Mutating a minibinder against phosphoglycolate phosphatase

Our target is a phosphoglycolate phosphatase from Planctomycetota, or possibly one domain of it: MCYHSALMHRAILFDLDGVLVDTYEVWFQLLNEVALRQGYPAIDAEAYRKSWGQGIEVDVSLYYKRHTVEQIRDEYGRYYGDFLHHLKVIEGAEKTLKSIGLPKAVITNSPKGLAQRALSLAKLDSYFATVVGCDEVPRSKPAPDGILKACERLGVAPSETVMIGDSRFDEGAAKAAGTGFRWFTSFAELKI

Our starting design is a minibinder of 64 residues: MKLPEDSPEYQEALAAFEAFMQEQFESTLPYWRAAGNDEEEFRAMWGEMLEDFEEVFRRRHLQE

Co-folded model of the target and the binder:
């Protein structure tokens, strides 16, 4: 009788960067542009790889110690557009989002405004009931703050949701919030 | 700018970074626990993340 999970989830939560859009190069170039303009050492590819997915507060602690989070967020906003030509839409994203009848949200360690620009460029913005940016919460992933805020906005319990992400920060946030977690590799392989 | 390990500047930067990471750990652990997760799994995950961030910190700030 109840073997199928027709209501296993009441909403689906998505990471942005690396899941919906490939922005790895966008952010690498942006971080280094800000470093150059503000007189910091270049950020090498190994350091970037080890910290991929972290929030702005970690960026400040590692790379931009003389600036505040607000100052670096403003710098990101100022130059983000210069690197959006590197953005690639993840294959199968729109098809998959169309097939999901449940409410959907984006939970990102990117500022909301920048996340919305990326989603609009990718033509994915209309599929999401809410986008929670890092500037809307006190703590970035792997803290649960963004997931909890999205659940509040959607009117669902975290235990009724699943977070789809590609990093330990996504998994950490999901576990801390008490939401399900699915590692993202591709939309072709994704099971919801 | 890279700094000597025993310089006040490096030690202050390291202490600030460690305090920041500890605060994040302490503020997140109660949620992890309340969700019914294994606390040792959280500590292991956090330790791996912290090790990577500490390596990045040293590469960026420490003069050899």
């Amino acid at each position: 009788m109840c073997y199928h999970s027709a209501l296993m989830h009441r909403a689906i939560l998505f990471d942005l960067d690396g899941v919906l859009v490939d922005t790895y190069e966008v952010w690498f170039q942006l971080l280094n542009e800000v470093a150059l303009r503000q007189g910091y050492p270049a950020i090498d590819a190994e350091a970037y790889r080890k910290s991929w997915g972290q929030g702005i507060e970690v960026d400040v602690s590692l790379y931009y110690k003389r600036h505040t989070v607000e100052q670096i967020r403003d710098e990101y906003g100022r130059y983000y557009g210069d690197f959006l030509h590197h953005l690639k839409v993840i294959e199968g994203a729109e098809k998959t989002l169309k097939s999901i009848g449940l409410p959907k949200a984006v939970i990102t360690n990117s500022p909301k405004g920048l996340a919305q620009r990326a989603l609009s460029l990718a033509k994915l913005d209309s599929y999401f009931a809410t986008v929670v940016g890092c500037d809307e919460v006190p703590r970035s992933k792997p803290a649960p703050d963004g997931i909890l805020k999205a659940c509040e906005r959607l009117g669902v319990a975290p235990s009724e949701t699943v977070m789809i992400g590609d990093s330990r920060f996504d998994e950490g946030a999901a576990k801390a919030a008490g939401t399900g977690f699915r590692w993202f590799t591709s939309f072709a392989e994704l099971k919801i | 700018m890279k700094l000597p390990e025993d310089s006040p500047e490096y030690q202050e930067a390291l202490a600030a970074f460690e305090a920041f990471m500890q605060e994040q750990f302490e503020s997140t652990l109660p949620y992890w626990r309340a969700a019914g997760n294994d606390e040792e799994e959280f500590r292991a995950m956090w330790g791996e993340m912290l090790e990577d961030f500490e390596e990045v910190f040293r590469r960026r700030h420490l003069q050899e």

The binder lays two helices across the site. On one side, its Phe17, Phe20, Phe53 and Val56 cover a patch around the target's Val58, Leu62 and Tyr63. On the other, its Tyr31 and Trp32 meet a surface around the target's Pro144 and Ala176. Charged target residues, including Asp44, Lys50, Arg168 and Lys175, line the edges. Every structure and every effect on binding here is inferred by computation, and none is observed. Each round mutates the best binder so far, the current lead, and is compared with it.

Round one makes Tyr31His, Asn37Met, Val56Ile and Phe57Pro. Tyr31 rests on the target's Pro144, Leu148 and Ala176, Asn37 hydrogen-bonds to the backbone of its Lys175, and Val56 sits among its Ala47, Lys50, Leu62 and Tyr63. Phe57 only grazes the target. The set is predicted to destabilize the complex severely, and no reliable binding arrangement emerges. Proline within a helix is a natural suspect, since it cannot donate a backbone hydrogen bond, but the other mutations may contribute.

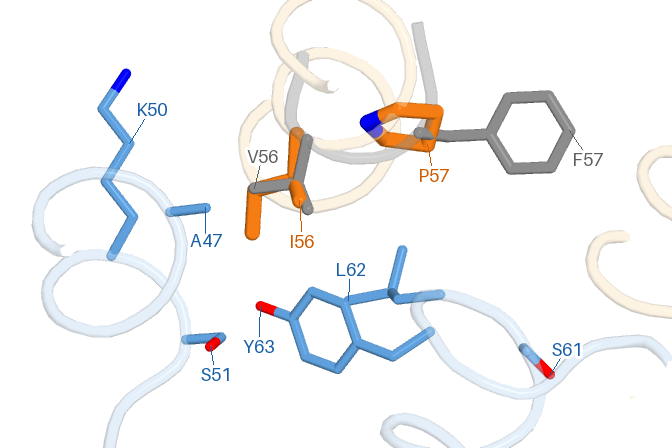
Val56Ile and Phe57Pro near the target's Ala47, Lys50, Leu62 and Tyr63, with old side chains gray, new ones orange and target residues blue. Dashes in these pictures mark polar contacts in a single prediction; the text counts only contacts that most of the models share.

Round two tries Phe53Asn alone, replacing a ring that lies against the target's Ser51, Val58, Leu62 and Phe169. Predicted stability stays about the same, and we keep the starting design. The asparagine gives up that packing but hydrogen-bonds to the target's Gln54, which may compensate.

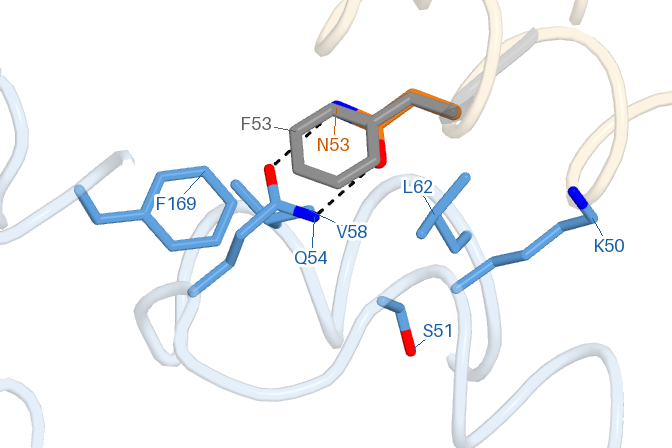
Phe53Asn among the target's Gln54, Val58, Leu62 and Phe169.

Round three combines Thr28Met, Asp52Phe, Glu55Gln and Arg60Trp. Thr28 scarcely reaches the target. Asp52 forms salt bridges with the target's Lys50 and Arg168, Glu55 also pairs with Lys50, and Arg60 hydrogen-bonds to the target backbone at Pro41, Ala42, Leu62 and Tyr63. The prediction is a heavily destabilized complex, with no dependable placement of the binder. Removing acids that face basic residues while adding bulky rings could explain it, though we cannot separate the effects.

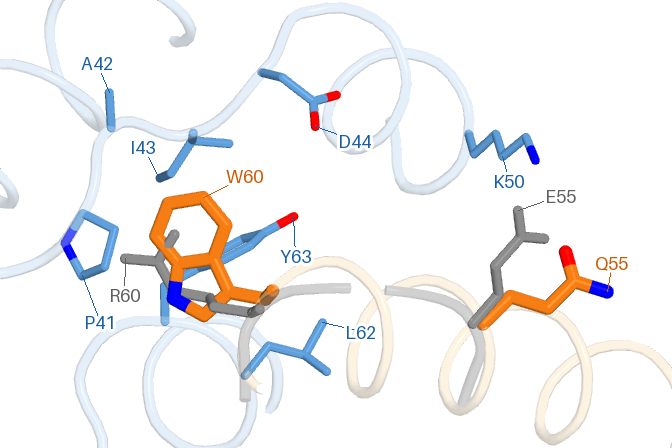
Arg60Trp and Glu55Gln with the target's Pro41, Ala42, Lys50 and Tyr63.

Round four brings Met49Ile, Phe53Leu, Arg59Glu and Arg60Asn. Met49 touches the target's Pro142, Arg168 and Phe169, and Arg59 pairs with its Asp44, while Phe53 and Arg60 sit as just described. Together they leave predicted stability essentially unchanged, so none is kept. Ile49 and Leu53 preserve much of the packing, but Glu59 puts a negative charge near the target's Asp44, and Asn60 merely leans on its Tyr63. The contacts do not explain why this costs so little.

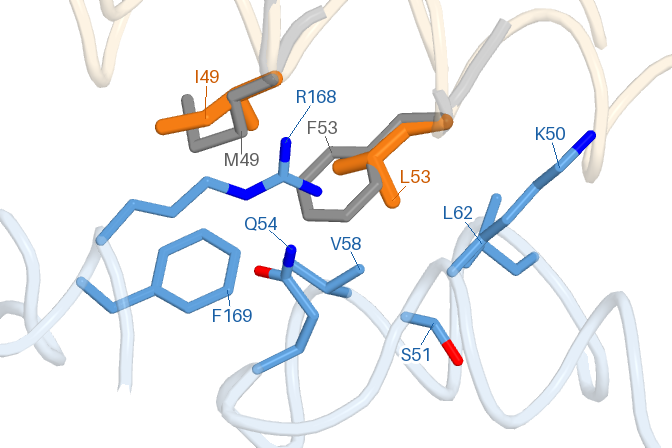
Phe53Leu and Met49Ile beside the target's Val58, Leu62, Arg168 and Phe169.

Round five makes just Arg60Gln, at the arginine that bonds to the target's backbone and lies against its Pro41 and Tyr63. This is predicted to stabilize the complex, and it becomes the current lead. Gln60 keeps the hydrogen bond to the target's Pro41 and packs against its Ile43 and Tyr63. A neutral amide may suit this partly nonpolar recess because it can bond to the backbone without burying a charge.

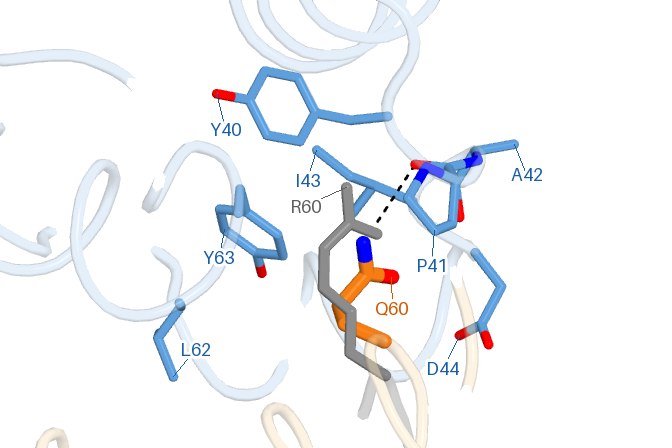
Arg60Gln beside the target's Pro41, Ile43 and Tyr63.

Round six introduces Glu18Arg and Ala34Glu on the first helix, where neither original residue has a lasting contact with the target. The complex is predicted to be about as stable as before, and the lead stands. The replacements make no steady contact either, so their charges probably just face solvent.

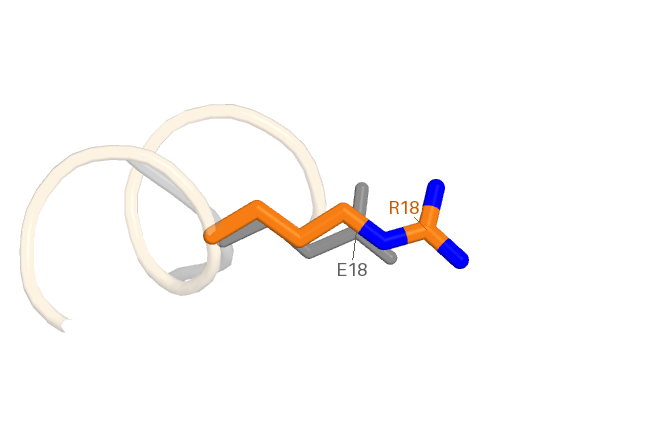
Glu18Arg, with no target residue close enough to be drawn.

In round seven, Arg59Lys replaces an arginine that pairs with the target's Asp44 and rests on its Glu46 and Ala47. No appreciable change in stability is predicted, and Arg59 stays. Lysine forms salt bridges with both target acids, so either base seems able to serve here.

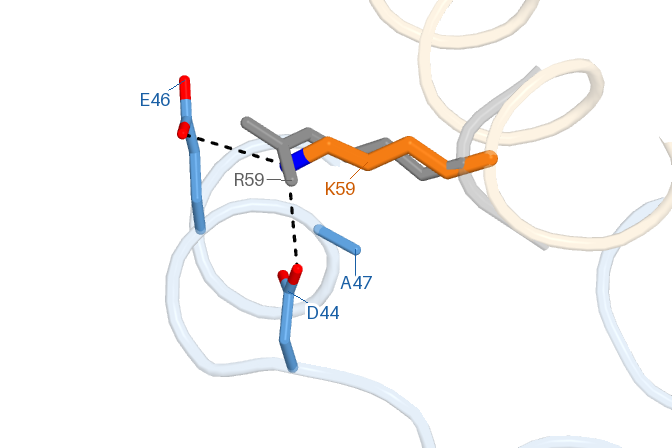
Arg59Lys facing the target's Asp44, Glu46 and Ala47.

Round eight applies Tyr31Ile, Ala35Leu, Asp52Ser and Val56Trp. In the current lead, Tyr31 adds a hydrogen bond with the target's Arg139 to its packing, and Ala35 brushes the target near Ala176. Asp52 holds its salt bridges and Val56 its niche. These mutations are predicted to destabilize the complex greatly, leaving the binder's position uncertain. Tryptophan may be too large for the valine's space, and serine cannot replace the aspartate's charge.

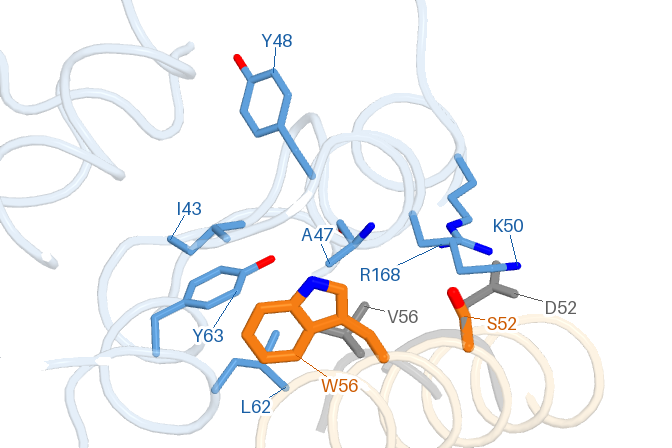
Val56Trp and Asp52Ser, with the variant laid onto the earlier design's pose, near the target's Ala47, Lys50, Tyr63 and Arg168.

Round nine takes Tyr31Ile by itself, removing the ring that spans the target's Arg139, Pro144, Leu148 and Ala176. The predicted effect is neutral, and we keep the tyrosine. Ile31 retains only the contact with Pro144, while the binder's Thr28 gains one with the target's Ala143. The previous round's collapse therefore seems to require at least one of its other mutations.

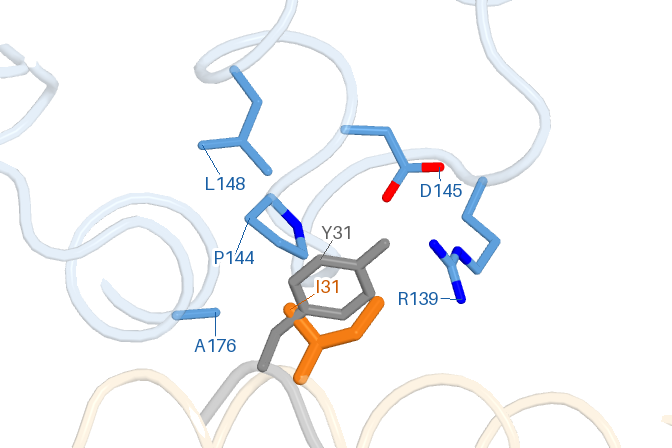
Tyr31Ile near the target's Arg139, Pro144, Leu148 and Ala176.

Round ten pairs Ala35Ile with Arg59Phe, changing the alanine that skims the target's surface and the arginine that pairs with its Asp44. The pair is predicted to destabilize the complex and is dropped. Ile35 reaches the target's Ala177 and Gly178, but the binder's nearby Trp32 and Asn37 lose some packing. Phe59 lies on the target's Asp44 with no salt bridge. Since glutamate at 59 was tolerated in round four, lost charge may not be the whole story, and bulk at either position could matter.

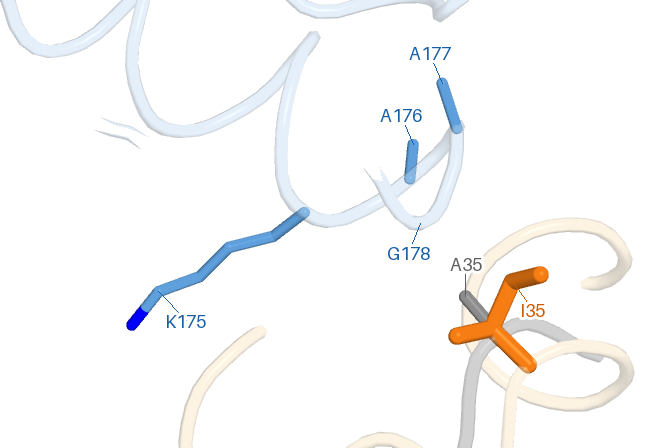
Ala35Ile against the target's Lys175, Ala176, Ala177 and Gly178.

Round eleven makes Phe53Asn and His61Asn. Phe53 covers the patch around the target's Val58, Leu62 and Phe169, while His61 bonds to the backbone of its Leu62 and touches its Lys65. Here the mutations are predicted to stabilize the complex, and both enter the current lead. Asn53 hydrogen-bonds to the target's Gln54 and touches its Leu62, and Asn61 preserves the backbone bond. Phe53Asn was neutral in the starting design, so the gain may come from Asn61 or from the combination, now alongside Gln60.

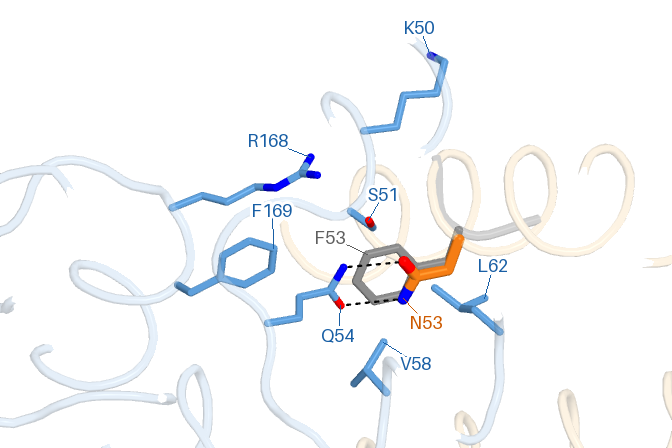
Phe53Asn with the target's Gln54, Val58, Leu62 and Phe169.

Round twelve introduces Met1Gln, Ala16Arg, Phe20Leu and Met45Phe. Met1 hardly touches the target and Ala16 has no steady contact. Phe20 lies on the target's Glu57, Val58 and Ser61, and Met45 on its Pro142. A more stable complex is predicted, and we carry all four forward. Gln1 remains peripheral, Arg16 bonds to the backbone of the target's Lys65, Leu20 still covers its Glu57 and Val58, and Phe45 spans its Pro142 and Arg168. The binder's Glu9 also gains a salt bridge to the target's Arg66, and its Gln24 a hydrogen bond to Glu57. The broader interface probably helps, though no single mutation can claim the credit.

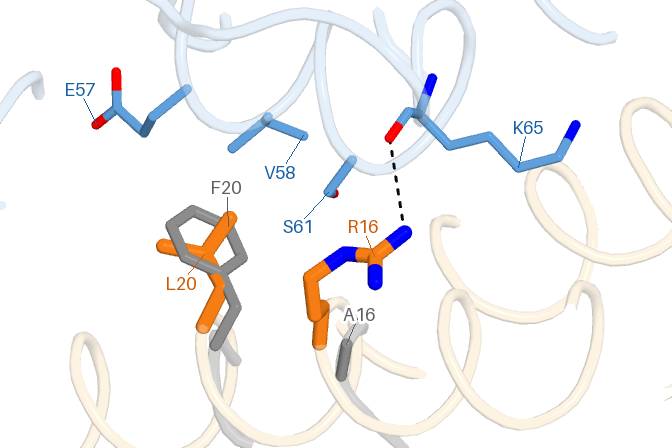
Phe20Leu and Ala16Arg beside the target's Glu57, Val58, Ser61 and Lys65.

Round thirteen tries Leu20Asn, Ser27Gly, Asn53Ile and Glu55Gln. These residues respectively engage the target's Glu57 and Val58, its Arg139, its Gln54 and its Lys50. The changes are predicted to destabilize the complex, and the lead holds. Asn20 and Gly27 make only glancing contact, Ile53 trades its hydrogen bond for packing on the target's Leu62 and Phe169, and Gln55 reduces a salt bridge to a hydrogen bond. Thinner packing and a helix loosened by glycine are plausible causes.

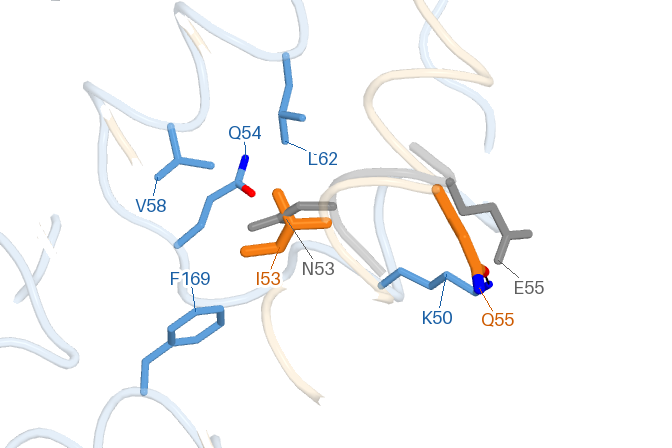
Asn53Ile and Glu55Gln near the target's Lys50, Gln54, Leu62 and Phe169.

Round fourteen makes Arg16Tyr, Ser27His, Ala35Arg and Glu48Ile. Arg16 bonds to the target's Lys65 backbone and Ser27 touches its Arg139, whereas Ala35 and Glu48 sit at the fringe. Strong destabilization is predicted, and all four are discarded. None of the new side chains holds a steady contact, and the binder's Glu9 loses its salt bridge. Larger residues at 27 and 35 may disturb how the binder seats, but the cause is unresolved.

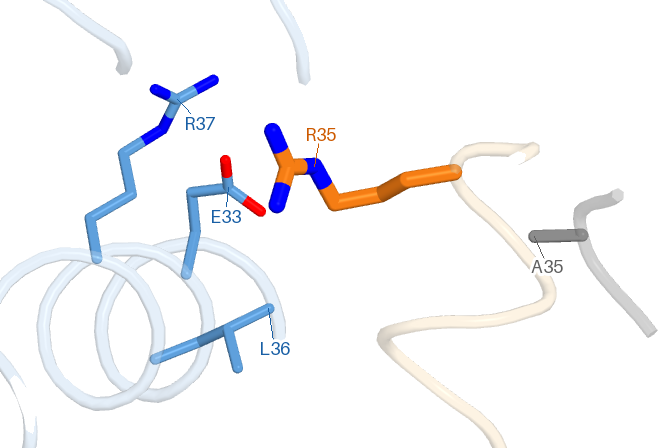
Ala35Arg, with the old binder laid onto the new pose, near the target's Glu33, Leu36 and Arg37.

In round fifteen we have Trp46Tyr and Met49Ile, at residues resting on the target's Pro142 and Phe169, respectively. The pair makes little difference to predicted stability and is not retained. Tyr46 has no steady contact, while Ile49 touches the target's Arg168 as well as Phe169. The binder's Phe45 still covers Pro142, which may cushion the loss of tryptophan.

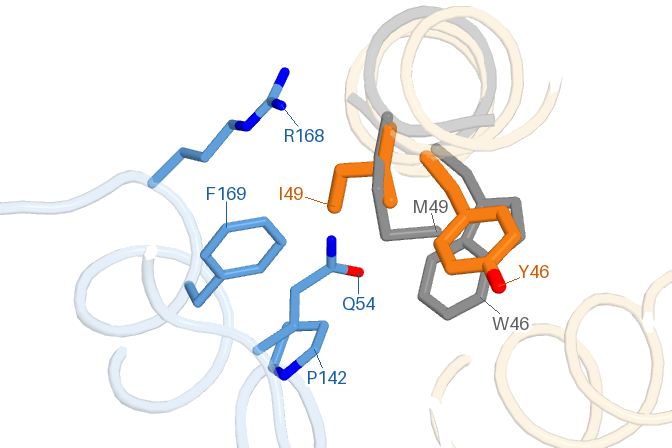
Met49Ile and Trp46Tyr near the target's Pro142, Arg168 and Phe169.

Round sixteen combines Leu20Arg, Tyr31Val, Phe45Leu and Gln60Glu. Leu20 covers the target's Glu57 and Val58, Tyr31 its Pro144, Leu148 and Ala176, and Phe45 its Pro142 and Arg168. Gln60 now bonds to the target's Ala42 backbone, beside Ile43 and Tyr63. This variant is predicted to destabilize the complex sharply and is set aside. Arg20 bonds to the target's Ser61 but leaves Val58, Val31 keeps only Pro144, and Leu45 only Arg168. Glu60 shifts to the backbone of the target's Asp44. Lost nonpolar cover and a charge in the recess may both contribute.

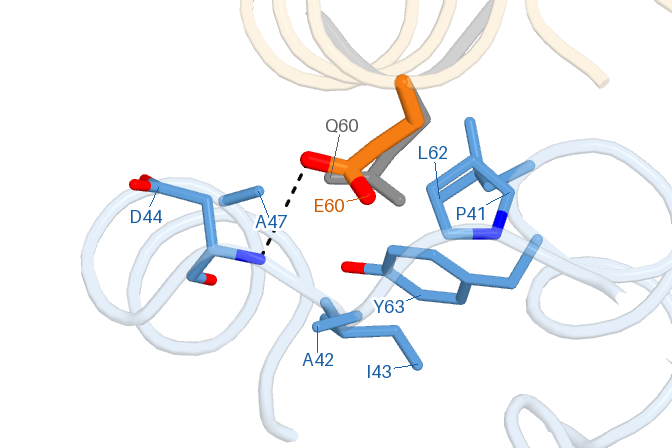
Gln60Glu among the target's Ala42, Ile43, Asp44, Ala47 and Tyr63.

The best design overall is thus the one from round twelve, carrying Met1Gln, Ala16Arg, Phe20Leu, Met45Phe, Phe53Asn, Arg60Gln and His61Asn. Its interface is modelled with confidence, and it is predicted to form a far more stable complex than the starting design.

Its sequence is: QKLPEDSPEYQEALARFEALMQEQFESTLPYWRAAGNDEEEFRAFWGEMLEDNEEVFRRQNLQE

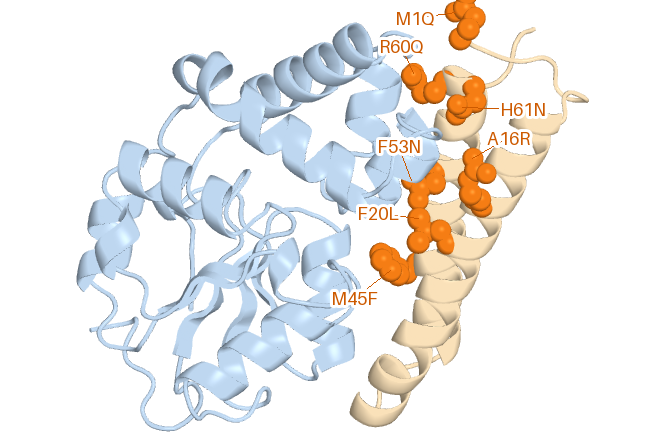
The whole final complex, with the target pale blue, the binder pale orange and side chains that differ from the start as orange spheres.

So what does this target want? The predictions favor nonpolar cover from binder positions 17, 20 and 56 over the target's Val58, Leu62 and Tyr63, and from 31, 32, 45 and 49 over the surface around its Pro142, Pro144, Phe169 and Ala176. They favor neutral amides at 53, 60 and 61, facing the target's Gln54 and exposed backbone, with Gln60 the only gain traced to a single mutation. Around the rim, the best model places binder acids at 9, 41, 52 and 55 against the target's Arg66, Lys175, Arg168 and Lys50, with arginine at 16 reaching its backbone and a base at 59 facing its Asp44.

The predictions disfavor helix-breaking residues, extra bulk at 35 or 56, polar side chains at 20, loss of the acid at 52, and tryptophan or glutamate at 60. Each of those warnings comes from mutations made in combination, so each remains an inference.